# Designing a nanobody against a DUF1987 protein

The target is a DUF1987 domain-containing protein from a Bacteroidales bacterium: MKDLRIEGTKYTPEIIFDCTNKHFSISGNSRPENADAFFKEVFNWFEINGEEVMKLDAVGLIIDLEYFNSSSSKQILNILYKLEYLNPNNTVIKWYYDDEDEEILDAGKEFEEVTSLSFEFHKKR

Starting nanobody, numbered sequentially like the target: QVQLVESGGGLVQAGGSLRLSCAASGSFFRGYTMGWYRQAPGKQRELVAAIIFRIFTDYADSVKGRFTISRDNAKNTVYLQMNSLKPGDTAVYYCNLENIAFGSGDDYWGQGTQVTVSS

Backbone model:
């Protein structure tokens, strides 16, 4: 069992998936030049650690993005579908949004509508 | 099975406008992307514009500021408003729907509609 830890940049998010400490987060900005290539490491992590994720009694995935583009939104949706498949009953998506950023909040509501996952919407200051 | 029906193509003078429509019907259950691609003779098919949900849009650099994609989710229909058309916009325009699915997704394509811009 291995943590996923990707350091954030100006263009790519910080990603932490830690089953041991039950800490799951995607934060920062997501506009990679090749979203498939960047997120491949995330989906490879699920291939290796999927059974461990299935066993967790709680998965709180923090989504705290200031910006993400359309190719990233497809990858985020596929991450949500992966969690829905692996551990639907214990997964909560903690969606953070700035009060001034209606597009981020609206995106979270759209993701909520197309998944079966529980969402919490957290306003930032 | 998803079916896509395009309309709105035709012949137009340079500087003119056209509005393309694409209606989707059939079974699709999850999140999806709709968009427009174009293919000129002897060229590869290229993205023109795409929309995810009602919010996330992508445009090819060559059409930014001239073309606008929009979507009516209630009708499962996308529109491409094309303004300030140039002869270089001449191509067959294809509607696309991509089902976003766990691990993979299916692509669906319309038959295409010809857009011809004369000088």

All structures and binding outcomes here are computed, not measured.

## Mutant 1

Problem: Is the nanobody's Y32L mutant predicted to be a poorer binder than the starting design?

Solution: Yes, poorer, so the start remains the incumbent, the best design so far. Binder Y32 has no stable target contact and the mutant cannot be placed reliably, leaving the loss unexplained.

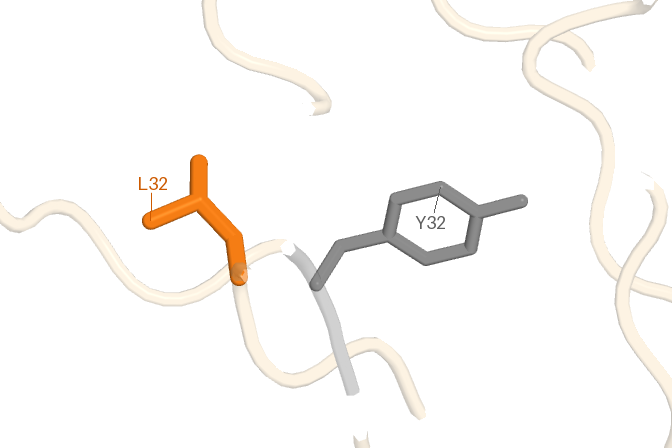
Y32L, with no target residue near enough to draw; close-ups show old side chains gray, new ones orange and target residues blue. The close-ups each come from a single predicted structure, whose polar contacts are dashed; a bond that most other predictions lack is treated as absent in the text.

## Mutant 2

Problem: May I ask whether G31Y, F53L and F56Y are bad news for binding?

Solution: Yes, the prediction is bad news. In the incumbent, G31 makes a backbone hydrogen bond to target Y81, F53 lies against target E110, F111 and V114, and F56 meets target F68, S70, S73 and A107. The mutant's pose is uncertain, and no single edit can be blamed.

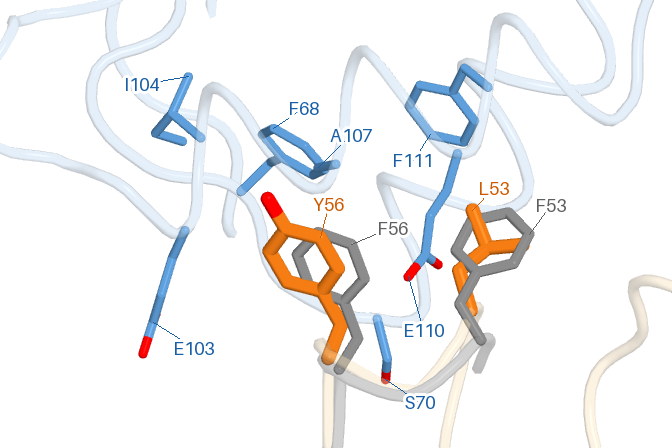
F56Y and F53L near target F68, S70, A107 and F111.

## Mutant 3

Problem: What would you expect F53E, I55K and I100Q to do to binding strength?

Solution: Probably weaken it. Binder F53 loses its ring, while the isoleucines touching target E103 and D106 (I55) and target K74 and L77 (I100) turn polar. Lost hydrophobic packing is plausible, though no dependable pose supports it.

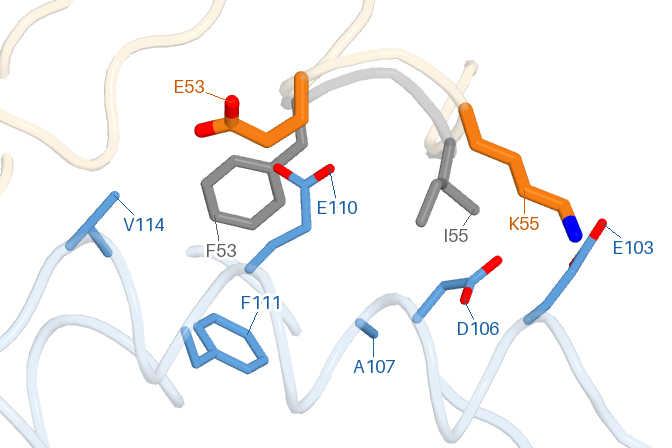
F53E and I55K laid onto the earlier pose, near target E103, D106 and F111.

## Mutant 4

Problem: How would R30K, F53H and G103Q change engagement with the target?

Solution: They weaken predicted engagement. Binder R30 rests on target Y81 and pairs with target E84, while binder G103 has no lasting contact. Histidine may be too polar for F53's site, but the new contacts cannot be resolved.

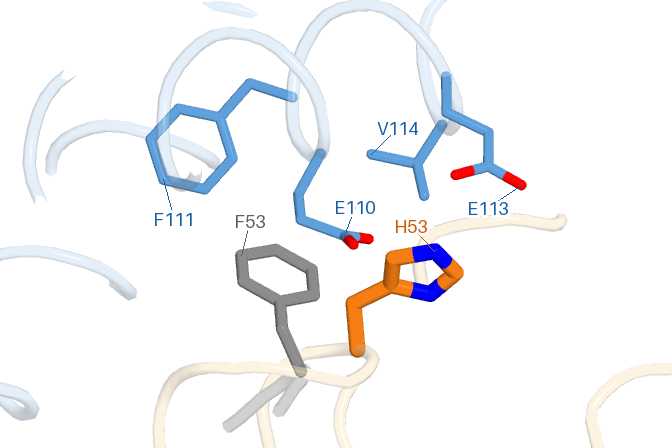
F53H beside target E110, F111 and V114.

## Mutant 5

Problem: Should the combination R30Y, F53H and A101N be avoided?

Solution: Yes, predicted binding drops. R30Y removes the charge that pairs with target E84; binder A101 only grazes target N78 and Y81. No trustworthy pose emerges, and F53H, though suspect again, is never tested alone.

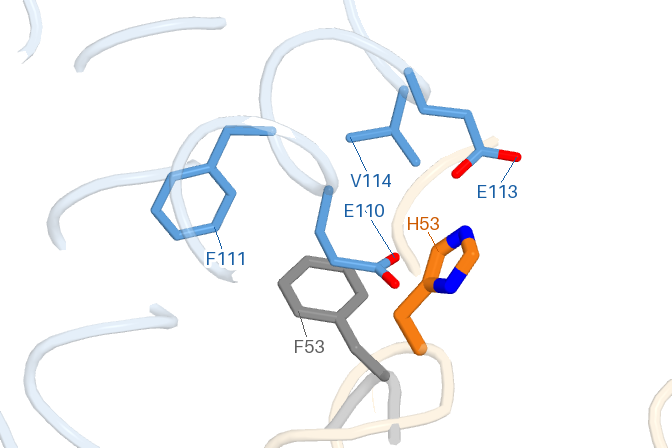
F53H near target E110, F111, E113 and V114.

## Mutant 6

Problem: What are T33E, F53L and R54K likely to do to binding?

Solution: Likely enhance it, and this becomes the incumbent. Binder T33 simply touches target K74, whereas E33 forms a salt bridge with it. Binder L53 keeps F53's partners, and K54 preserves the bridge to target E110. The added charge pair may explain the gain, but it is not isolated.

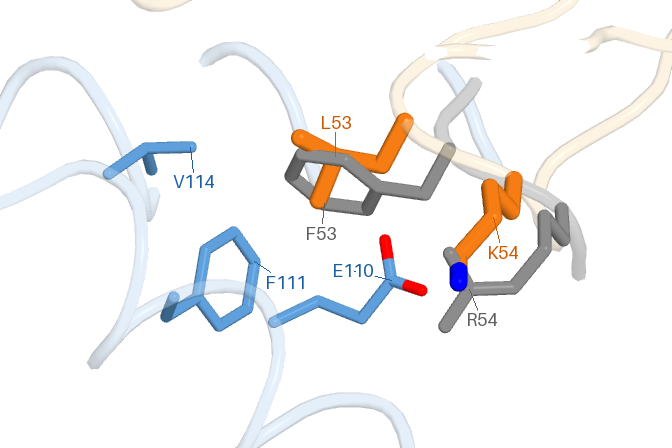
F53L and R54K against target E110, F111 and V114.

## Mutant 7

Problem: Is the mutant with R30M, K54Y and I55R a poorer binder than the incumbent?

Solution: Yes, it is predicted to be poorer. Binder R55 gains salt bridges to target D106 and E110, but M30 and Y54 give up those to target E84 and E110. Hydrogen bonds to target V114 and Y81 also disappear. The losses seem to outweigh the gain.

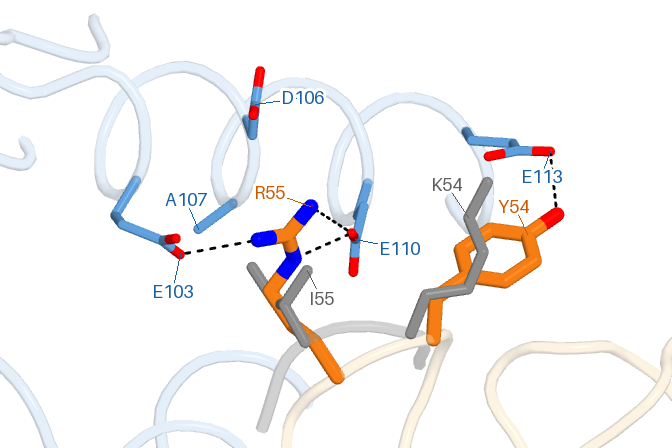
I55R and K54Y near target D106, A107 and E110.

## Mutant 8

Problem: May I ask whether I55R alone is bad news for binding?

Solution: No, the prediction is good news, and the edit is kept. Binder I55 leans on target D106 and A107; arginine forms salt bridges with target E103, D106 and E110, although binder K54 loses its own. A long cation appears to suit this acidic patch, implicating the other edits in mutant 7.

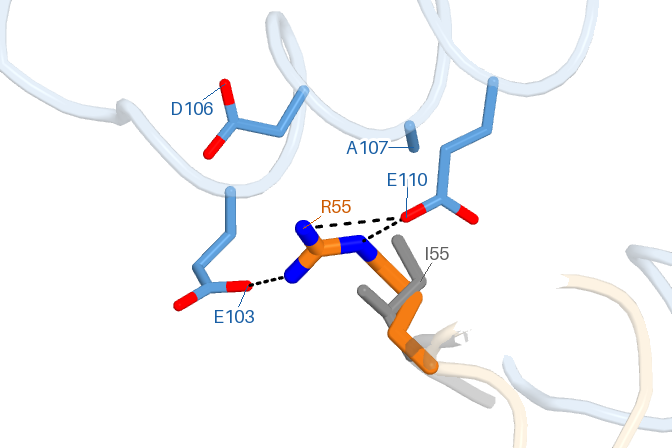
I55R among target E103, D106, A107 and E110.

## Mutant 9

Problem: What would you expect F56T to do to binding strength, if anything?

Solution: Probably weaken it greatly. Binder F56 contacts target F68, S70, S73, A107 and F111, with a backbone hydrogen bond to target S70. Threonine keeps only packing against that serine, and is presumably too small to fill the ring's site.

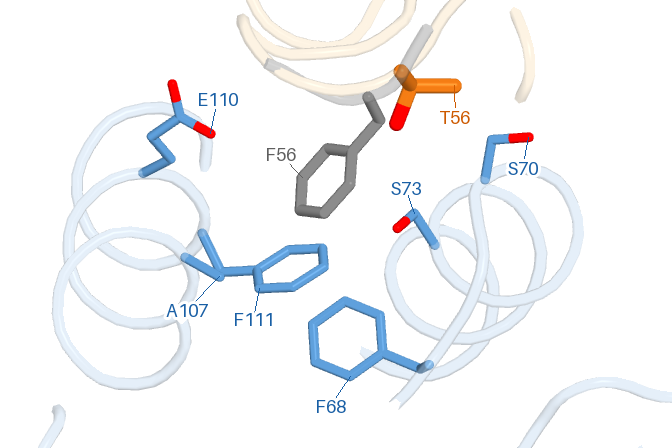
F56T beside target F68, S70, S73 and F111.

## Mutant 10

Problem: How would R30N, I100Q and F102Q change engagement?

Solution: They sharply weaken modelled engagement. Binder N30 and Q102 let go of target V114 and K82 respectively, and Q100 trades target K74 and L77 for Y81. Binder F56 also loses target A107 and F111, suggesting that these polar replacements disturb distant packing.

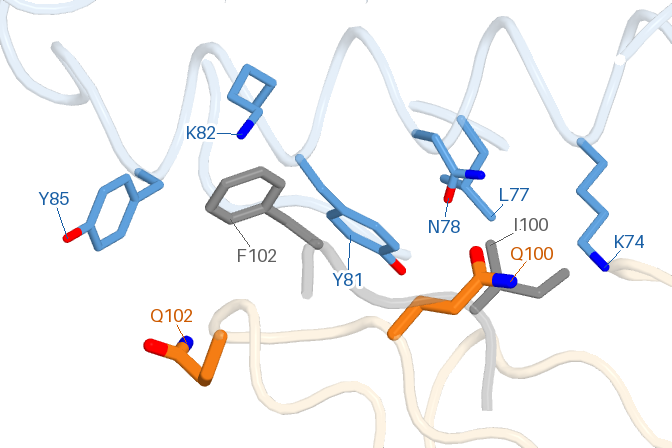
I100Q and F102Q near target K74, L77, Y81 and K82.

## Mutant 11

Problem: Should the combination F28I, F102H and G105N be avoided?

Solution: No, it greatly boosts predicted binding, and all three carry forward. Binder F102 touches target K82, whereas H102 lies against target Y81 and Y85, and binder I100 adds target N78 and Y81. Binder N105 only brushes target N78, and position 28 still lacks stable contact. Better coverage of this helix may be responsible, but the credit cannot be divided.

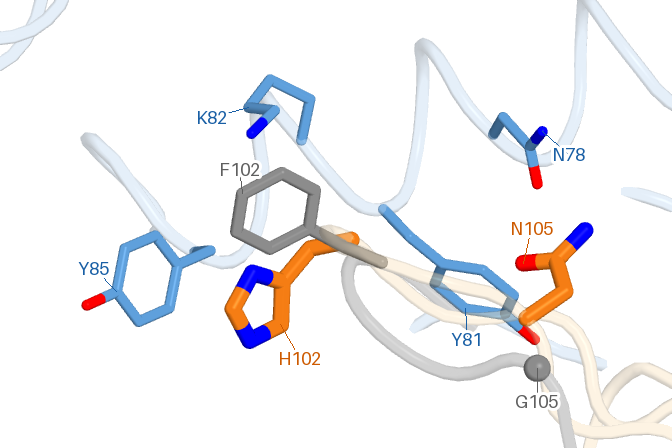
F102H and G105N near target N78, Y81, K82 and Y85.

## Mutant 12

Problem: What are Y32L, T57I and I100F likely to do to binding?

Solution: Likely diminish it severely. Binder L32 gains target L77 and Y81, I57 makes a backbone hydrogen bond to target S70, and F100 keeps I100's partners. However, binder H102 loses target Y81, and R30 leaves target V114 and S116 for Y81. Rearrangement there may be costly, though the contacts hardly explain so large a drop.

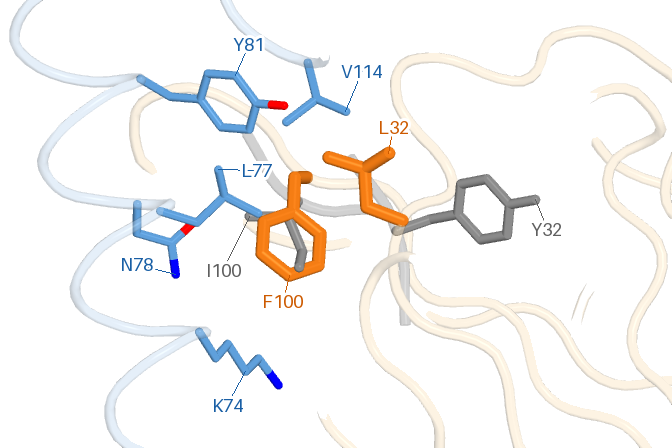
I100F and Y32L near target K74, L77, N78 and Y81.

## Mutant 13

Problem: Is the mutant with G31I, Y32L and I100F a poorer binder than the incumbent?

Solution: No, it is predicted to be better and takes over. Binder I31 keeps the backbone bond to target Y81, L32 newly covers target L77, N78 and Y81, and F100 shifts to target Y81, K82 and Y85. Leucine seems to fill space that position 100 vacates. Mutant 12 shares both those edits, so the reversal lies in adding G31I, omitting T57I, or both.

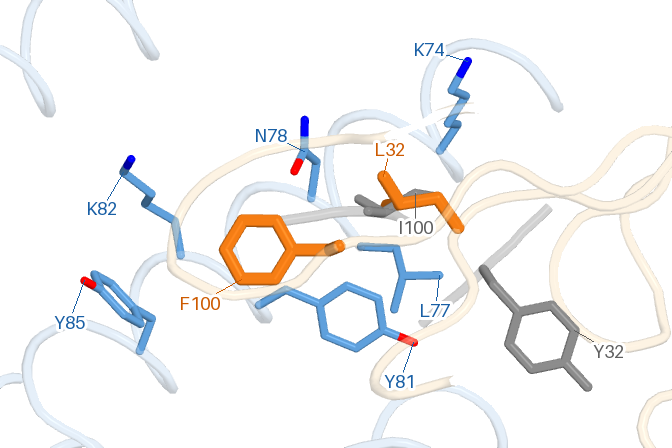
I100F and Y32L near target L77, Y81 and Y85, with the old binder laid onto the new pose.

## Mutant 14

Problem: May I ask whether L53V is bad news for binding?

Solution: No, predicted binding is about the same, and the incumbent stays. Valine loses leucine's contact with target L77 but retains target E110, F111 and V114, while binder R55 adds a backbone hydrogen bond to target E110. A smaller hydrophobic group apparently suffices.

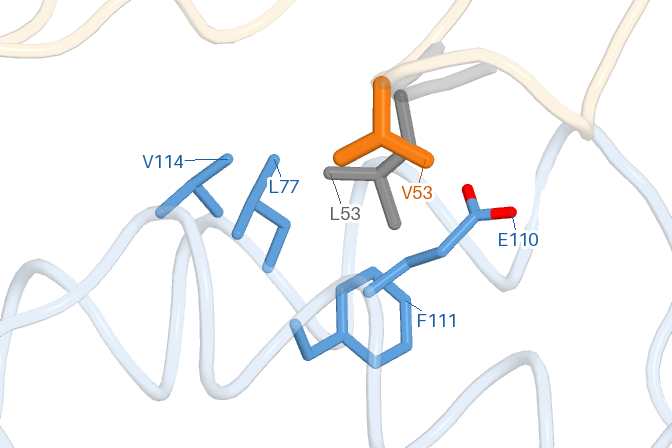
L53V beside target L77, E110, F111 and V114.

## Mutant 15

Problem: What would you expect R55T, F56Q and F100L to do to binding strength?

Solution: Probably weaken it greatly. Binder T55 reduces the salt bridge with target E110 to a hydrogen bond, Q56 holds only target S73, and L100 keeps only target Y81. Losing the charge and either ring could each contribute.

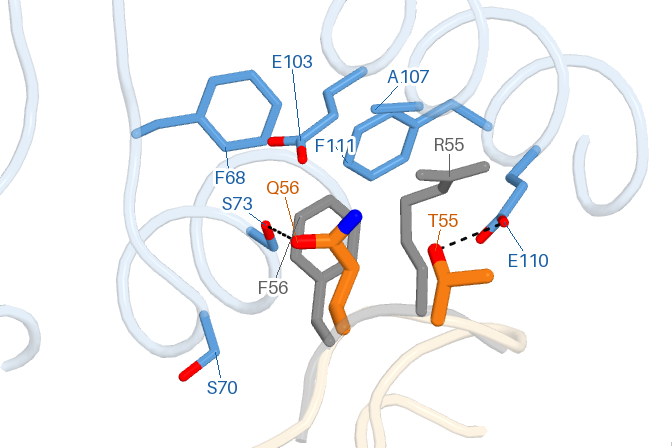
F56Q and R55T near target F68, S73, E110 and F111.

## Mutant 16

Problem: How would L32Y, I52L and F100I change engagement?

Solution: They weaken computed engagement by a wide margin. Binder L52 adds target S73, but Y32 loses stable contact and I100 retreats to target K74. Backbone bonds from binder I31 and G103 to target Y81 and K82 vanish, suggesting a looser hold on that helix.

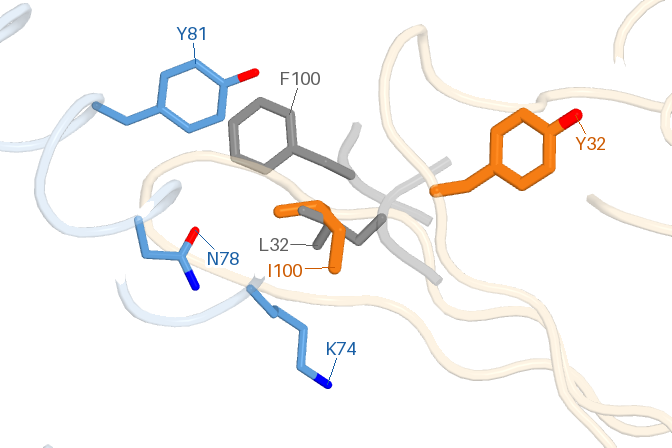
F100I and L32Y near target K74, N78 and Y81, with the old binder laid onto the new pose.

## Mutant 17

Problem: Should the combination I52E, K54R and F100L be avoided?

Solution: Yes, predicted binding drops steeply. Binder I52 lies against target K74, K54 makes a backbone bond to target E110, and F100 spans target Y81, K82 and Y85. Burying a glutamate or removing the ring may hurt, but without a reliable pose the cause stays open.

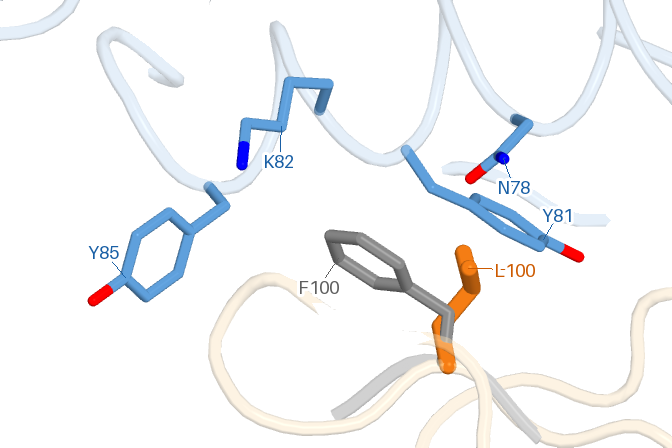
F100L laid onto the earlier pose, near target Y81, K82 and Y85.

## What this target wants

The best design is mutant 13, predicted to bind far better than the start: QVQLVESGGGLVQAGGSLRLSCAASGSIFRILEMGWYRQAPGKQRELVAAIILKRFTDYADSVKGRFTISRDNAKNTVYLQMNSLKPGDTAVYYCNLENFAHGSNDDYWGQGTQVTVSS

It carries F28I, G31I, Y32L, T33E, F53L, R54K, I55R, I100F, F102H and G105N.

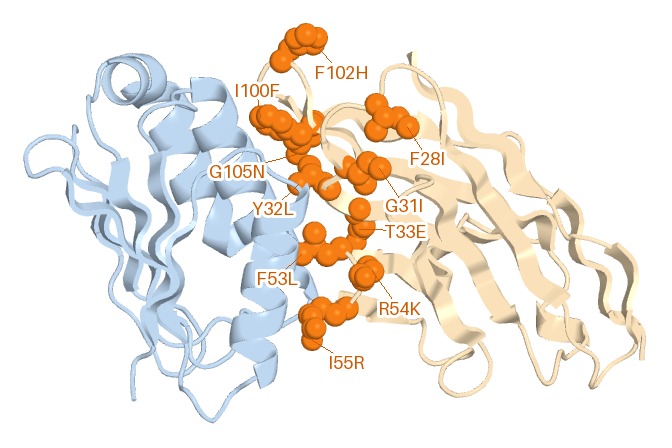
The final complex, with the target pale blue, the binder pale orange and side chains that differ from the start as orange spheres.

The predictions favor hydrophobic packing flanked by complementary charges. Single edits give the clearest evidence, all in the binder's CDR2: phenylalanine at 56 against target F68 and F111, arginine at 55 facing the acidic patch around target E110, and either leucine or valine at 53.

Combined edits suggest keeping binder L32 against target L77 and Y81, with I31 alongside, and an aromatic ring at 100 against target Y81 and Y85. In the final model, binder E33 and E98 pair with target K74, and binder R30 with target E84.

The predictions disfavor a small polar side chain at binder position 56, and combinations that replace R30 or make 52, 53 or 100 polar. They also favor judging edits in context, since Y32L with I100F accompanies both a gain and a large loss.